# Minibinder substitutions against a Bacteroidota ATP-binding cassette domain

The target was an ATP-binding cassette domain-containing protein from Bacteroidota.

Target sequence: MDHSSFSLIVLDVLEVDSLAKRYSERVILSDVYLKCFTGDIVGLFGRNGTGKSTLMKIVFGIEKADNKFVRVNDKVLVSQSQLIQEISYLSQDTFLPNNSTVLELIRLTLNNQNVNSFVNDAILSPFLNTKVNSLSGGELRYLEIKVLLNLPSKFVLLDEPFNGLSPIIVKAVSELIKSHSKSKGIILTDHDYHSVLDIANRFYLLSDGYLKSISGRSDLVRLGYLNR

Starting binder: MTKEEVLEKIRELLKLLEKAKEEGNELFLRVAYQVLQELIKEWVDASPESRDVFNALIDENDPDGLEQITTDIIFGSSPFLDRYLQ

Predicted complex (target, then binder):
């Protein structure tokens, strides 16, 4: 492929460097390093309680670390406004205002170019005039993921985006992630490791406070994360 | 969009932002930060009058006046965001 035809595509890199966190005497994260480029879908694996959500929260800037450098294109982000501008985060908690309708939030939070993709979305179109507090958990999760992926941030962190979703919605979320990764770097963690392995192109395993770069499923088996 | 239409969206967003501050909804406040920046860009681009007002509000030594104005709106209205900056 001729790379000169991609000179109009903005390629960015997120680096997390020397990230460390203790809770009292317990080391949760030790000298963590990771990279995420535009076009990456990074799968972050690890058992419950190993610090995956803590790592994401520290990178996003809502949890303090004992040490960290978070860089975008070699520029260290030192302020909350810099982090907020470059990185979006889907937590396990919901965030959209309960008393607004889906359509009101779409029109308010997105530019006109993105509004049509929501209005014509088969999952969302039946609920455009429904208030957020009347959506099912799966419908709300899908809406929140799609909103975050359509914000102007260069990087998106997704904490268990598939949790509690039907297979139809998991497929739709997977398609959203793949589509938006063309212009963003995406990092996700989920215990639905089949869905993560199906879409991710870069992999890390968090174990005993250390983050290890891995090549895929065979490494997860070899390192004891998966039995087979 | 006209400058008046953009200003109305900004006002609506600020109402939701104020409620989110009262409820401690930090995640939505961070989404609102990005949305507010885009709306301010649209407002600045909507007319020469808006651009003149924006240019009068920025710190002449700040190369990213948009980030500064957005931060000032959010920073001046929310004590819990101040805690994250400490």
């Amino acid at each position: 492929m001729d790379h000169s035809s991609f000179s109009l595509i903005v390629l960015d890199v997120l680096e997390v460097d020397s990230l460390a966190k203790r809770y009292s005497e317990r080391v949760i994260l030790s000298d963590v390093y990771l990279k995420c480029f535009t076009g990456d879908i990074v799968g972050l694996f690890g058992r419950n309680g190993t610090g995956k959500s803590t790592l994401m929260k520290i990178v996003f800037g809502i949890e303090k670390a004992d040490n960290k450098f978070v860089r975008v294109n070699d520029k260290v982000l030192v302020s909350q406004s810099q982090l907020i501008q470059e990185i979006s985060y889907l937590s396990q908690d919901t965030f959209l205002p309960n008393n607004s309708t889906v359509l009101e939030l779409i029109r308010l939070t997105l530019n006109n170019q993105n509004v049509n993709s929501f209005v014509n979305d088969a999952i969302l179109s039946p609920f455009l005039n429904t208030k957020v507090n009347s959506l099912s958990g799966g419908e709300l999760r899908y809406l929140e993921i799609k909103v975050l992926l359509n914000l102007p941030s260069k990087f998106v962190l997704l904490d268990e985006p598939f949790n509690g979703l039907s297979p139809i919605i998991v497929k739709a979320v997977s398609e959203l992630i793949k589509s938006h990764s063309k212009s963003k770097g995406i990092i996700l963690t989920d215990h639905d490791y089949h869905s993560v392995l199906d879409i991710a192109n870069r992999f890390y395993l968090l174990s005993d406070g250390y983050l290890k770069s891995i090549s895929g499923r065979s490494d997860l088996v070899r390192l004891g994360y998966l039995n087979r | 969009m006209t400058k008046e239409e953009v200003l109305e969206k900004i006002r609506e967003l600020l109402k939701l932002l104020e409620k989110a501050k009262e409820e401690g909804n930090e995640l939505f406040l961070r989404v609102a930060y990005q949305v507010l920046q885009e709306l301010i860009k649209e407002w600045v681009d909507a007319s020469p009058e808006s651009r003149d007002v924006f240019n009068a509000l920025i710190d002449e030594n700040d190369p990213d006046g948009l980030e500064q104005i957005t931060t000032d709106i959010i920073f001046g209205s929310s004590p819990f965001l101040d805690r994250y900056l400490q």

All structures and effects on binding described here were predicted computationally, not measured.

## 1. Positions 12, 34, 78 and 85

The mutant carrying p.Glu12Lys, p.Gln34Ala, p.Ser78Asn and p.Leu85Lys behaved as an improved binder in the predictions and became the parent sequence. In binder helix 2, Gln34 had hydrogen-bonded to target Ser88 and the Ile84 and Ser153 backbones, whereas alanine only grazed Ile84. The smaller residue may have let the helix settle, since binder Arg30 and Gln37 gained hydrogen bonds to the target backbone. Lys12 in helix 1 also lay closer against target Leu108, while positions 78 and 85 stayed outside the interface. No substitution could be credited alone.

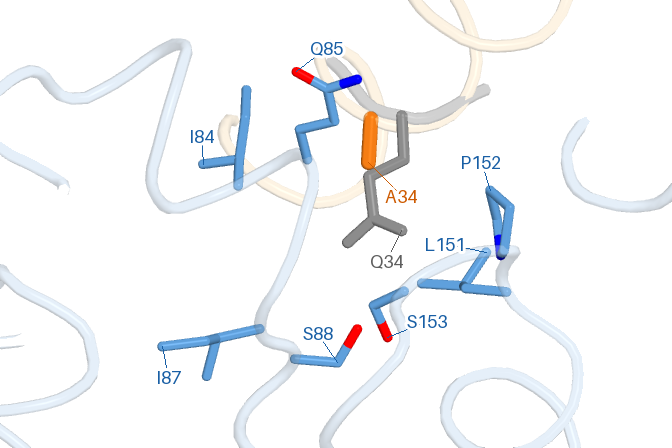
The p.Gln34Ala site near target Ile84, Ser88 and Ser153, with the old side chain gray, the new one orange and target residues blue. Dashes in these pictures mark polar contacts in a single prediction; a bond that most other predictions lack is treated as absent in the text.

## 2. Positions 26, 27, 28 and 61

With p.Glu26Tyr, p.Leu27Ile, p.Phe28Leu and p.Asn61Tyr, affinity was estimated to be lower than that of the parent sequence. Binder Phe28 had covered target Phe95, Leu96 and Pro97, and the smaller leucine lost Leu96, suggesting that this hydrophobic patch suited a broad ring. Ile27 added target Phe60, but Tyr26 loosened contact with Ile62, Tyr61 made no lasting contact, and the binder shifted.

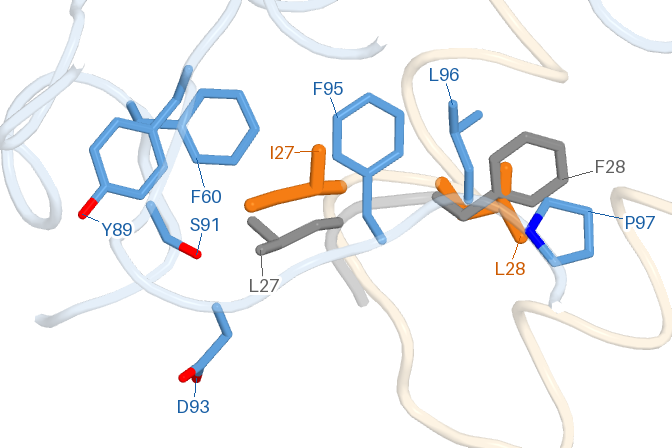
Substitutions p.Leu27Ile and p.Phe28Leu beside target Tyr89, Phe95, Leu96 and Pro97.

## 3. Positions 9, 28, 33 and 58

Carrying p.Lys9Tyr, p.Phe28Gln, p.Tyr33Asp and p.Ile58Val, the binder was predicted to attach far less firmly. It could not be placed reliably, leaving only the old contacts to interpret. Binder Lys9 had hydrogen-bonded to the target backbone at Arg107 and Leu110, while Phe28, Tyr33 and Ile58 had covered the Phe95 and Ile84 patches. Putting polar or charged groups against those hydrophobic surfaces was probably costly.

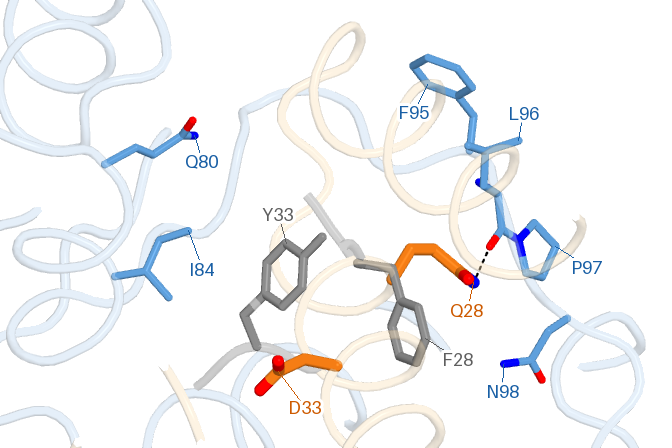
Substitutions p.Phe28Gln and p.Tyr33Asp with target Ile84, Phe95, Leu96 and Pro97.

## 4. Positions 1, 16, 30 and 33

The mutant with p.Met1Gly, p.Leu16Ile, p.Arg30Gln and p.Tyr33Thr was modelled as a compromised binder. Binder Gln30 traded arginine's hydrogen bonds with target Phe60 and Gln80 for one to the Tyr89 backbone. Ile16 and Thr33 kept their target partners, Pro97 and Ile84, and Met1 had been peripheral. The binder shifted and its Lys9 lost hold of target Arg107, Leu108 and Leu110, which may have explained the decline.

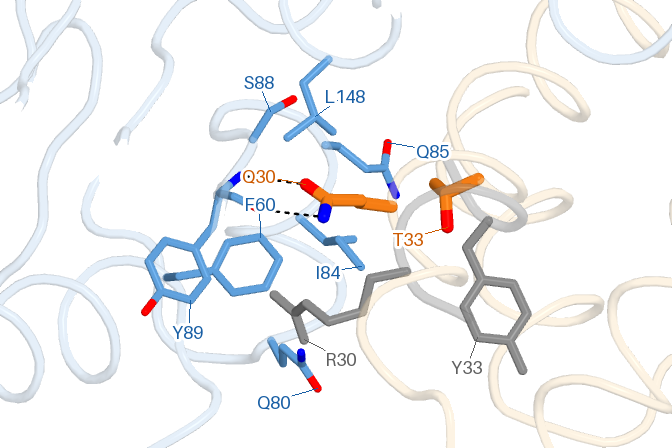
Substitutions p.Arg30Gln and p.Tyr33Thr among target Phe60, Gln80, Ile84 and Tyr89.

## 5. Positions 22, 28, 34 and 84

With p.Glu22Lys, p.Phe28Gln, p.Ala34Gly and p.Tyr84Arg, estimated affinity fell far below that of the parent sequence. No dependable binding arrangement emerged. Binder positions 22 and 84 had been outside the interface, so suspicion fell again on losing the Phe28 ring over target Phe95 to Pro97. Glycine at 34 may also have destabilized helix 2.

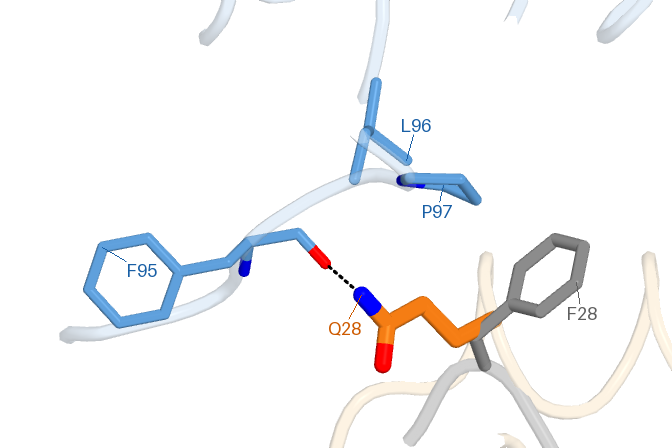
The p.Phe28Gln site facing target Phe95, Leu96 and Pro97.

## 6. Position 43

Carrying p.Trp43Asn, the binder was expected to attach more firmly, and this mutant became the parent sequence. Neither residue at this helix 2 position made lasting target contact. Elsewhere, binder Leu27 reached target Ser91 and Asn61 hydrogen-bonded to target Gln80, while Leu16 left target Pro97. Removing the bulky ring may have let the binder's helices adjust, an indirect effect that the contacts could not confirm.

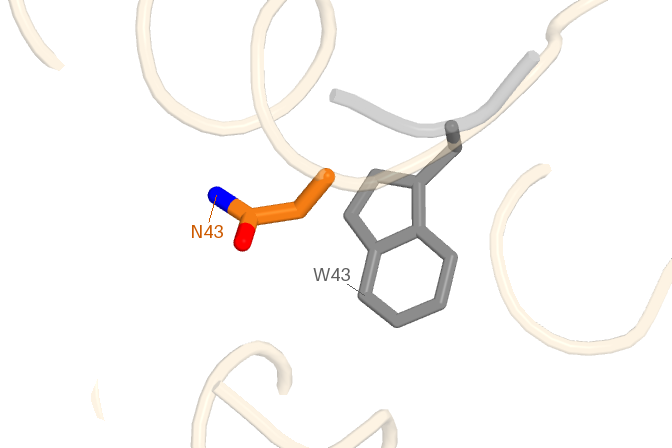
The p.Trp43Asn site, with no target residue close enough to draw.

## 7. Positions 12, 13, 33 and 58

The mutant combining p.Lys12Glu, p.Leu13Phe, p.Tyr33Met and p.Ile58Val behaved as a weaker binder in the predictions. Binder Phe13 gained contact with target Leu108 and Thr109, and Val58 kept its predecessor's contacts. However, Glu12 drew back from target Leu108, Met33 only brushed Gln80 and Ile84, and binder Val31 lost target Leu151. These small losses may together have outweighed the gain.

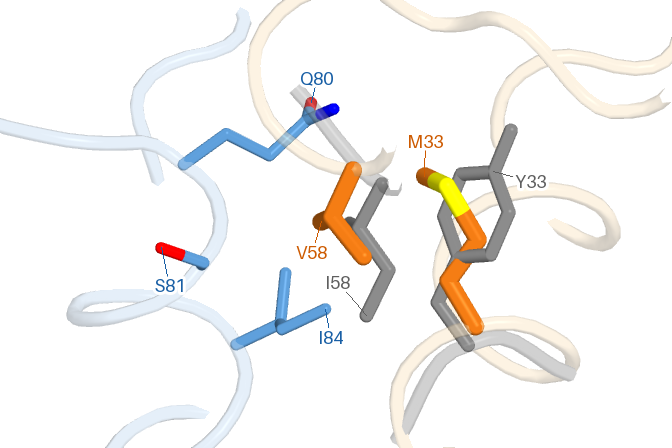
Substitutions p.Ile58Val and p.Tyr33Met near target Gln80, Ser81 and Ile84.

## 8. Position 74

The p.Ile74Val mutant's affinity was estimated to be close to that of the parent sequence, which was retained. This helix 4 position made no persistent target contact with either residue. Binder Leu27 lost target Ser91 at no apparent cost.

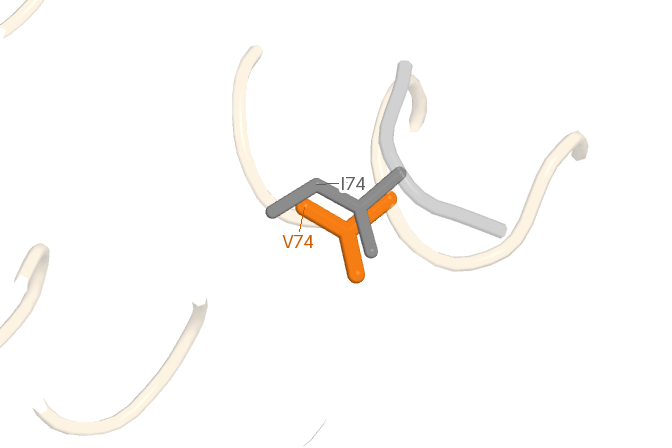
The p.Ile74Val site, with no target residue within drawing range.

## 9. Positions 16, 29, 70 and 85

Carrying p.Leu16Glu, p.Leu29Val, p.Thr70Gln and p.Lys85Leu, the binder was predicted to attach less firmly. Binder Leu16 had lightly touched target Ser100, Leu105 and Leu108. Glutamate pressed against Leu108, probably an unfavorable setting for a charge. The other substitutions lay outside the interface but could have altered the fold, and binder Arg30 lost its hydrogen bond to the target Gly61 backbone.

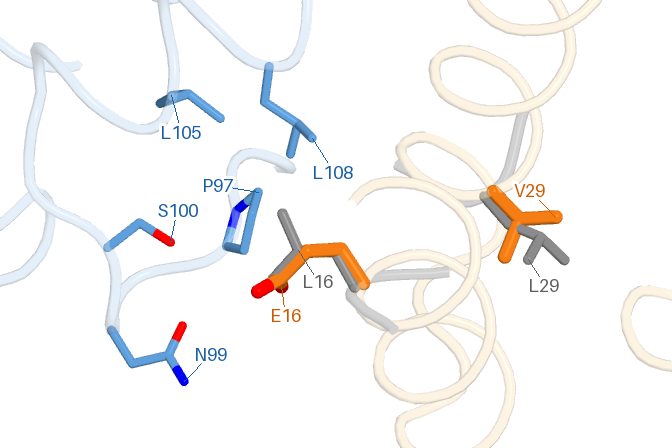
Substitutions p.Leu16Glu and p.Leu29Val with target Ser100, Leu105 and Leu108.

## 10. Position 70

Mutant p.Thr70Val was modelled as equivalent to the parent sequence and was not kept. Exchanging a hydroxyl for a methyl group preserved the side chain's shape at a helix 4 site that did not engage the target.

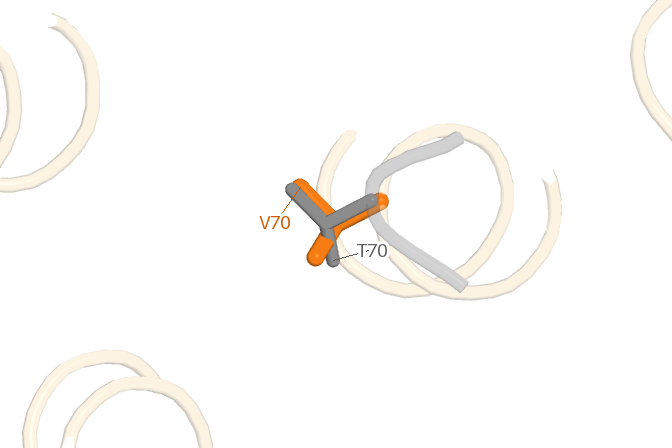
The p.Thr70Val site, with no target residue near enough to show.

## 11. Positions 12, 27, 34 and 59

With p.Lys12Asn, p.Leu27Asn, p.Ala34Glu and p.Asp59Asn, affinity was estimated to be far lower than that of the parent sequence. Binder Asn27 kept target Phe95 but lost Tyr89 and Ser91, probably a poor match for that aromatic surface. In helix 3, Asp59 had hydrogen-bonded to the target Gln80 and Ser81 backbones and the Ser81 side chain, and asparagine retained none of this. Asn12 still met target Leu108, and a new hydrogen bond from Glu34 to target Ser88 did not compensate.

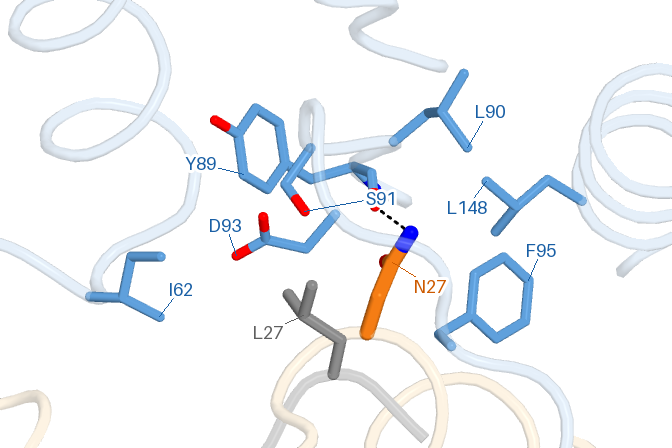
The p.Leu27Asn site beside target Tyr89, Ser91 and Phe95.

## 12. Position 33

Carrying p.Tyr33Met alone, the binder was expected to attach about as firmly as the parent sequence, which stayed in place. Methionine kept target Gln80 but lost Ile84. The ring therefore appeared dispensable, and this substitution alone was unlikely to explain the decline of mutant 7.

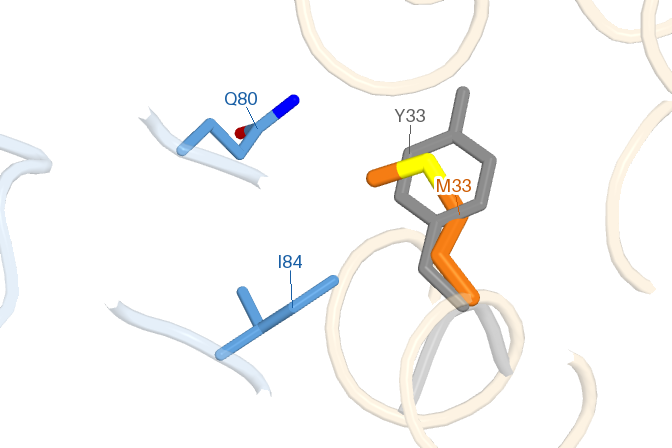
The p.Tyr33Met site next to target Gln80 and Ile84.

## 13. Position 56

Mutant p.Ala56Glu behaved like the parent sequence in the predictions and was not adopted. Although close to interface residues in helix 3, neither side chain engaged the target, so the added charge presumably faced solvent.

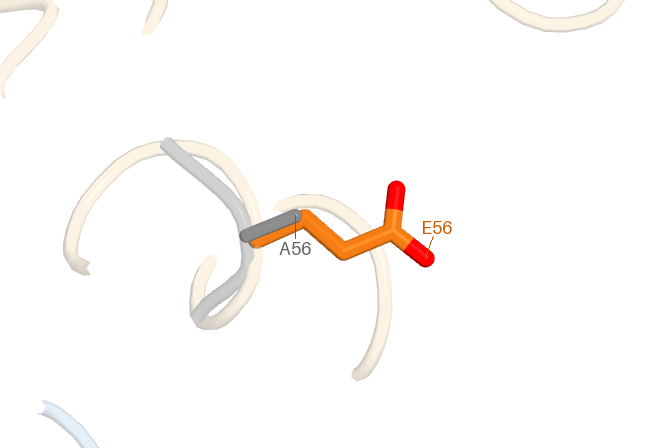
The p.Ala56Glu site, with no target residue close enough to include.

## 14. Position 31

The p.Val31Ile mutant's estimated affinity was near that of the parent sequence, which was kept. Isoleucine retained valine's contacts with target Phe95 and Leu151 and also reached Leu148. This hydrophobic site seemed to accept an extra carbon without rewarding it.

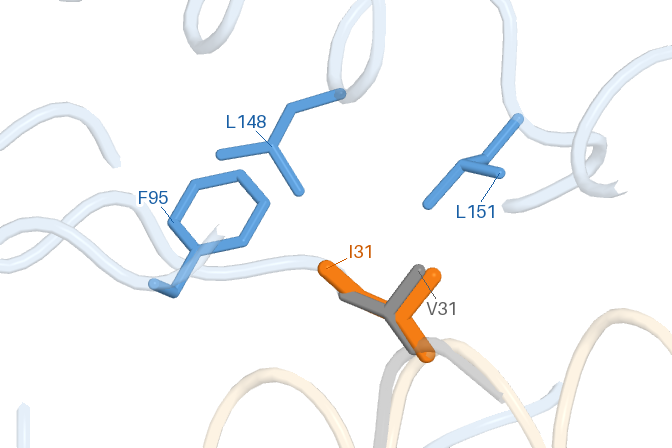
The p.Val31Ile site among target Phe95, Leu148 and Leu151.

## 15. Positions 13, 33, 37 and 59

Carrying p.Leu13Tyr, p.Tyr33Asn, p.Gln37Asn and p.Asp59Tyr, the binder was predicted to attach much less firmly. Its position on the target was uncertain. Binder Leu13 had only skimmed target Leu108, but Tyr33, Gln37 and Asp59 had together held the target segment from Gln80 to Ile84. The shorter Asn37 may have fallen short of the Ser81 backbone, and tyrosine probably could not replace the compact Asp59 carboxylate.

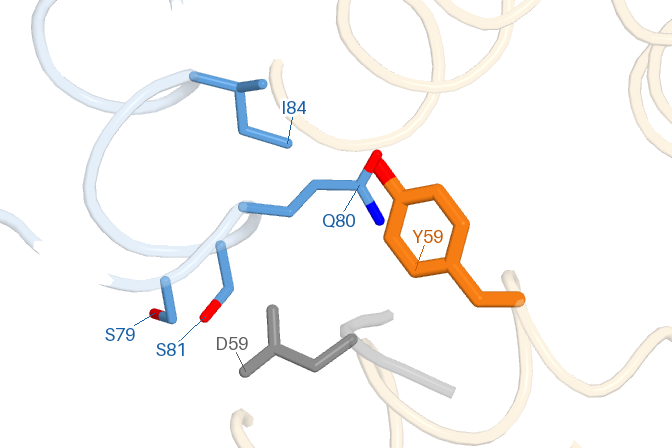
The p.Asp59Tyr site near target Gln80 and Ser81, with the mutant laid onto the parent's pose.

## 16. Positions 35, 58, 59 and 61

The mutant with p.Val35His, p.Ile58Tyr, p.Asp59Thr and p.Asn61Thr was modelled as a severely compromised binder. No trustworthy complex was obtained. Binder Ile58, Asp59 and Asn61 had all hydrogen-bonded to target Gln80, Ile58 through its backbone, so these substitutions probably dismantled a shared anchor. Histidine may also have crowded target Thr109, where binder Val35 had rested.

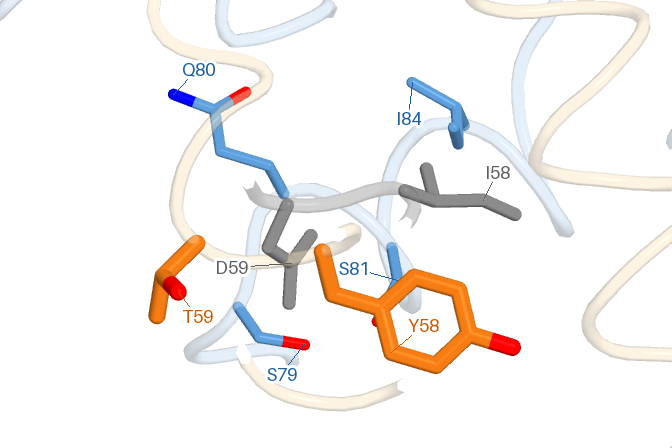
Substitutions p.Ile58Tyr and p.Asp59Thr facing target Gln80 and Ser81.

## 17. Position 30

The p.Arg30Leu mutant's affinity was estimated to be similar to that of the parent sequence, and it was not carried forward. Leucine gave up arginine's hydrogen bonds to target Phe60, Gly61 and Gln80 but still lay against Phe60, Gln80 and Ile84. Nonpolar contact apparently sufficed, even though binder Leu27, Val31 and Tyr33 also lost some contact.

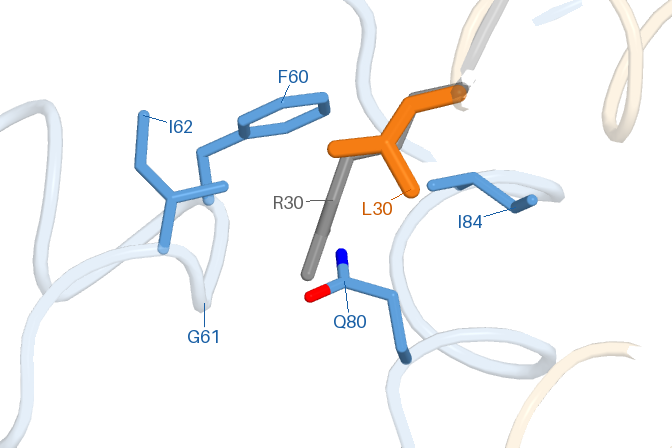
The p.Arg30Leu site among target Phe60, Gly61, Gln80 and Ile84.

## The final design and what the target favored

Mutant 6 was the best overall, with far better predicted binding than the starting design and a confidently modelled interface. It carried p.Glu12Lys, p.Gln34Ala, p.Trp43Asn, p.Ser78Asn and p.Leu85Lys.

Final binder: MTKEEVLEKIRKLLKLLEKAKEEGNELFLRVAYAVLQELIKENVDASPESRDVFNALIDENDPDGLEQITTDIIFGSNPFLDRYKQ

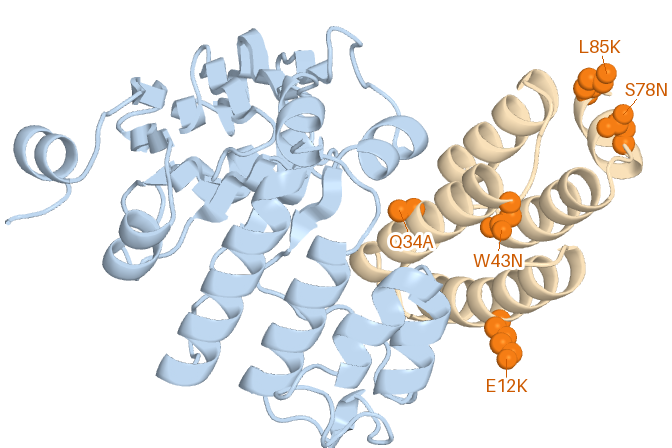
The final complex, with the target pale blue, the binder pale orange and side chains that differ from the start as orange spheres.

The predictions favored a hydrophobic face on binder helix 2, with leucine at 27 against target Tyr89 and Phe95, phenylalanine at 28 over Phe95 to Pro97, and valine or isoleucine at 31 against Phe95 and Leu151. Binder position 30 accepted arginine or leucine, and 33 accepted tyrosine or methionine. The best design also had alanine at 34 and asparagine at 43, the latter being the only substitution predicted to help when tested alone.

On either side of that face, the predictions favored keeping binder Lys9 and Lys12 near target Leu108, and binder Gln37, Ile58, Asp59 and Asn61 around target Gln80 and Ser81. Every mutant that replaced Asp59, or put a polar residue at 27 or 28, had far poorer predicted binding. Short polar residues at 33 and glutamate at 16 also accompanied losses. These were the substitutions to avoid, although each was tested only alongside others.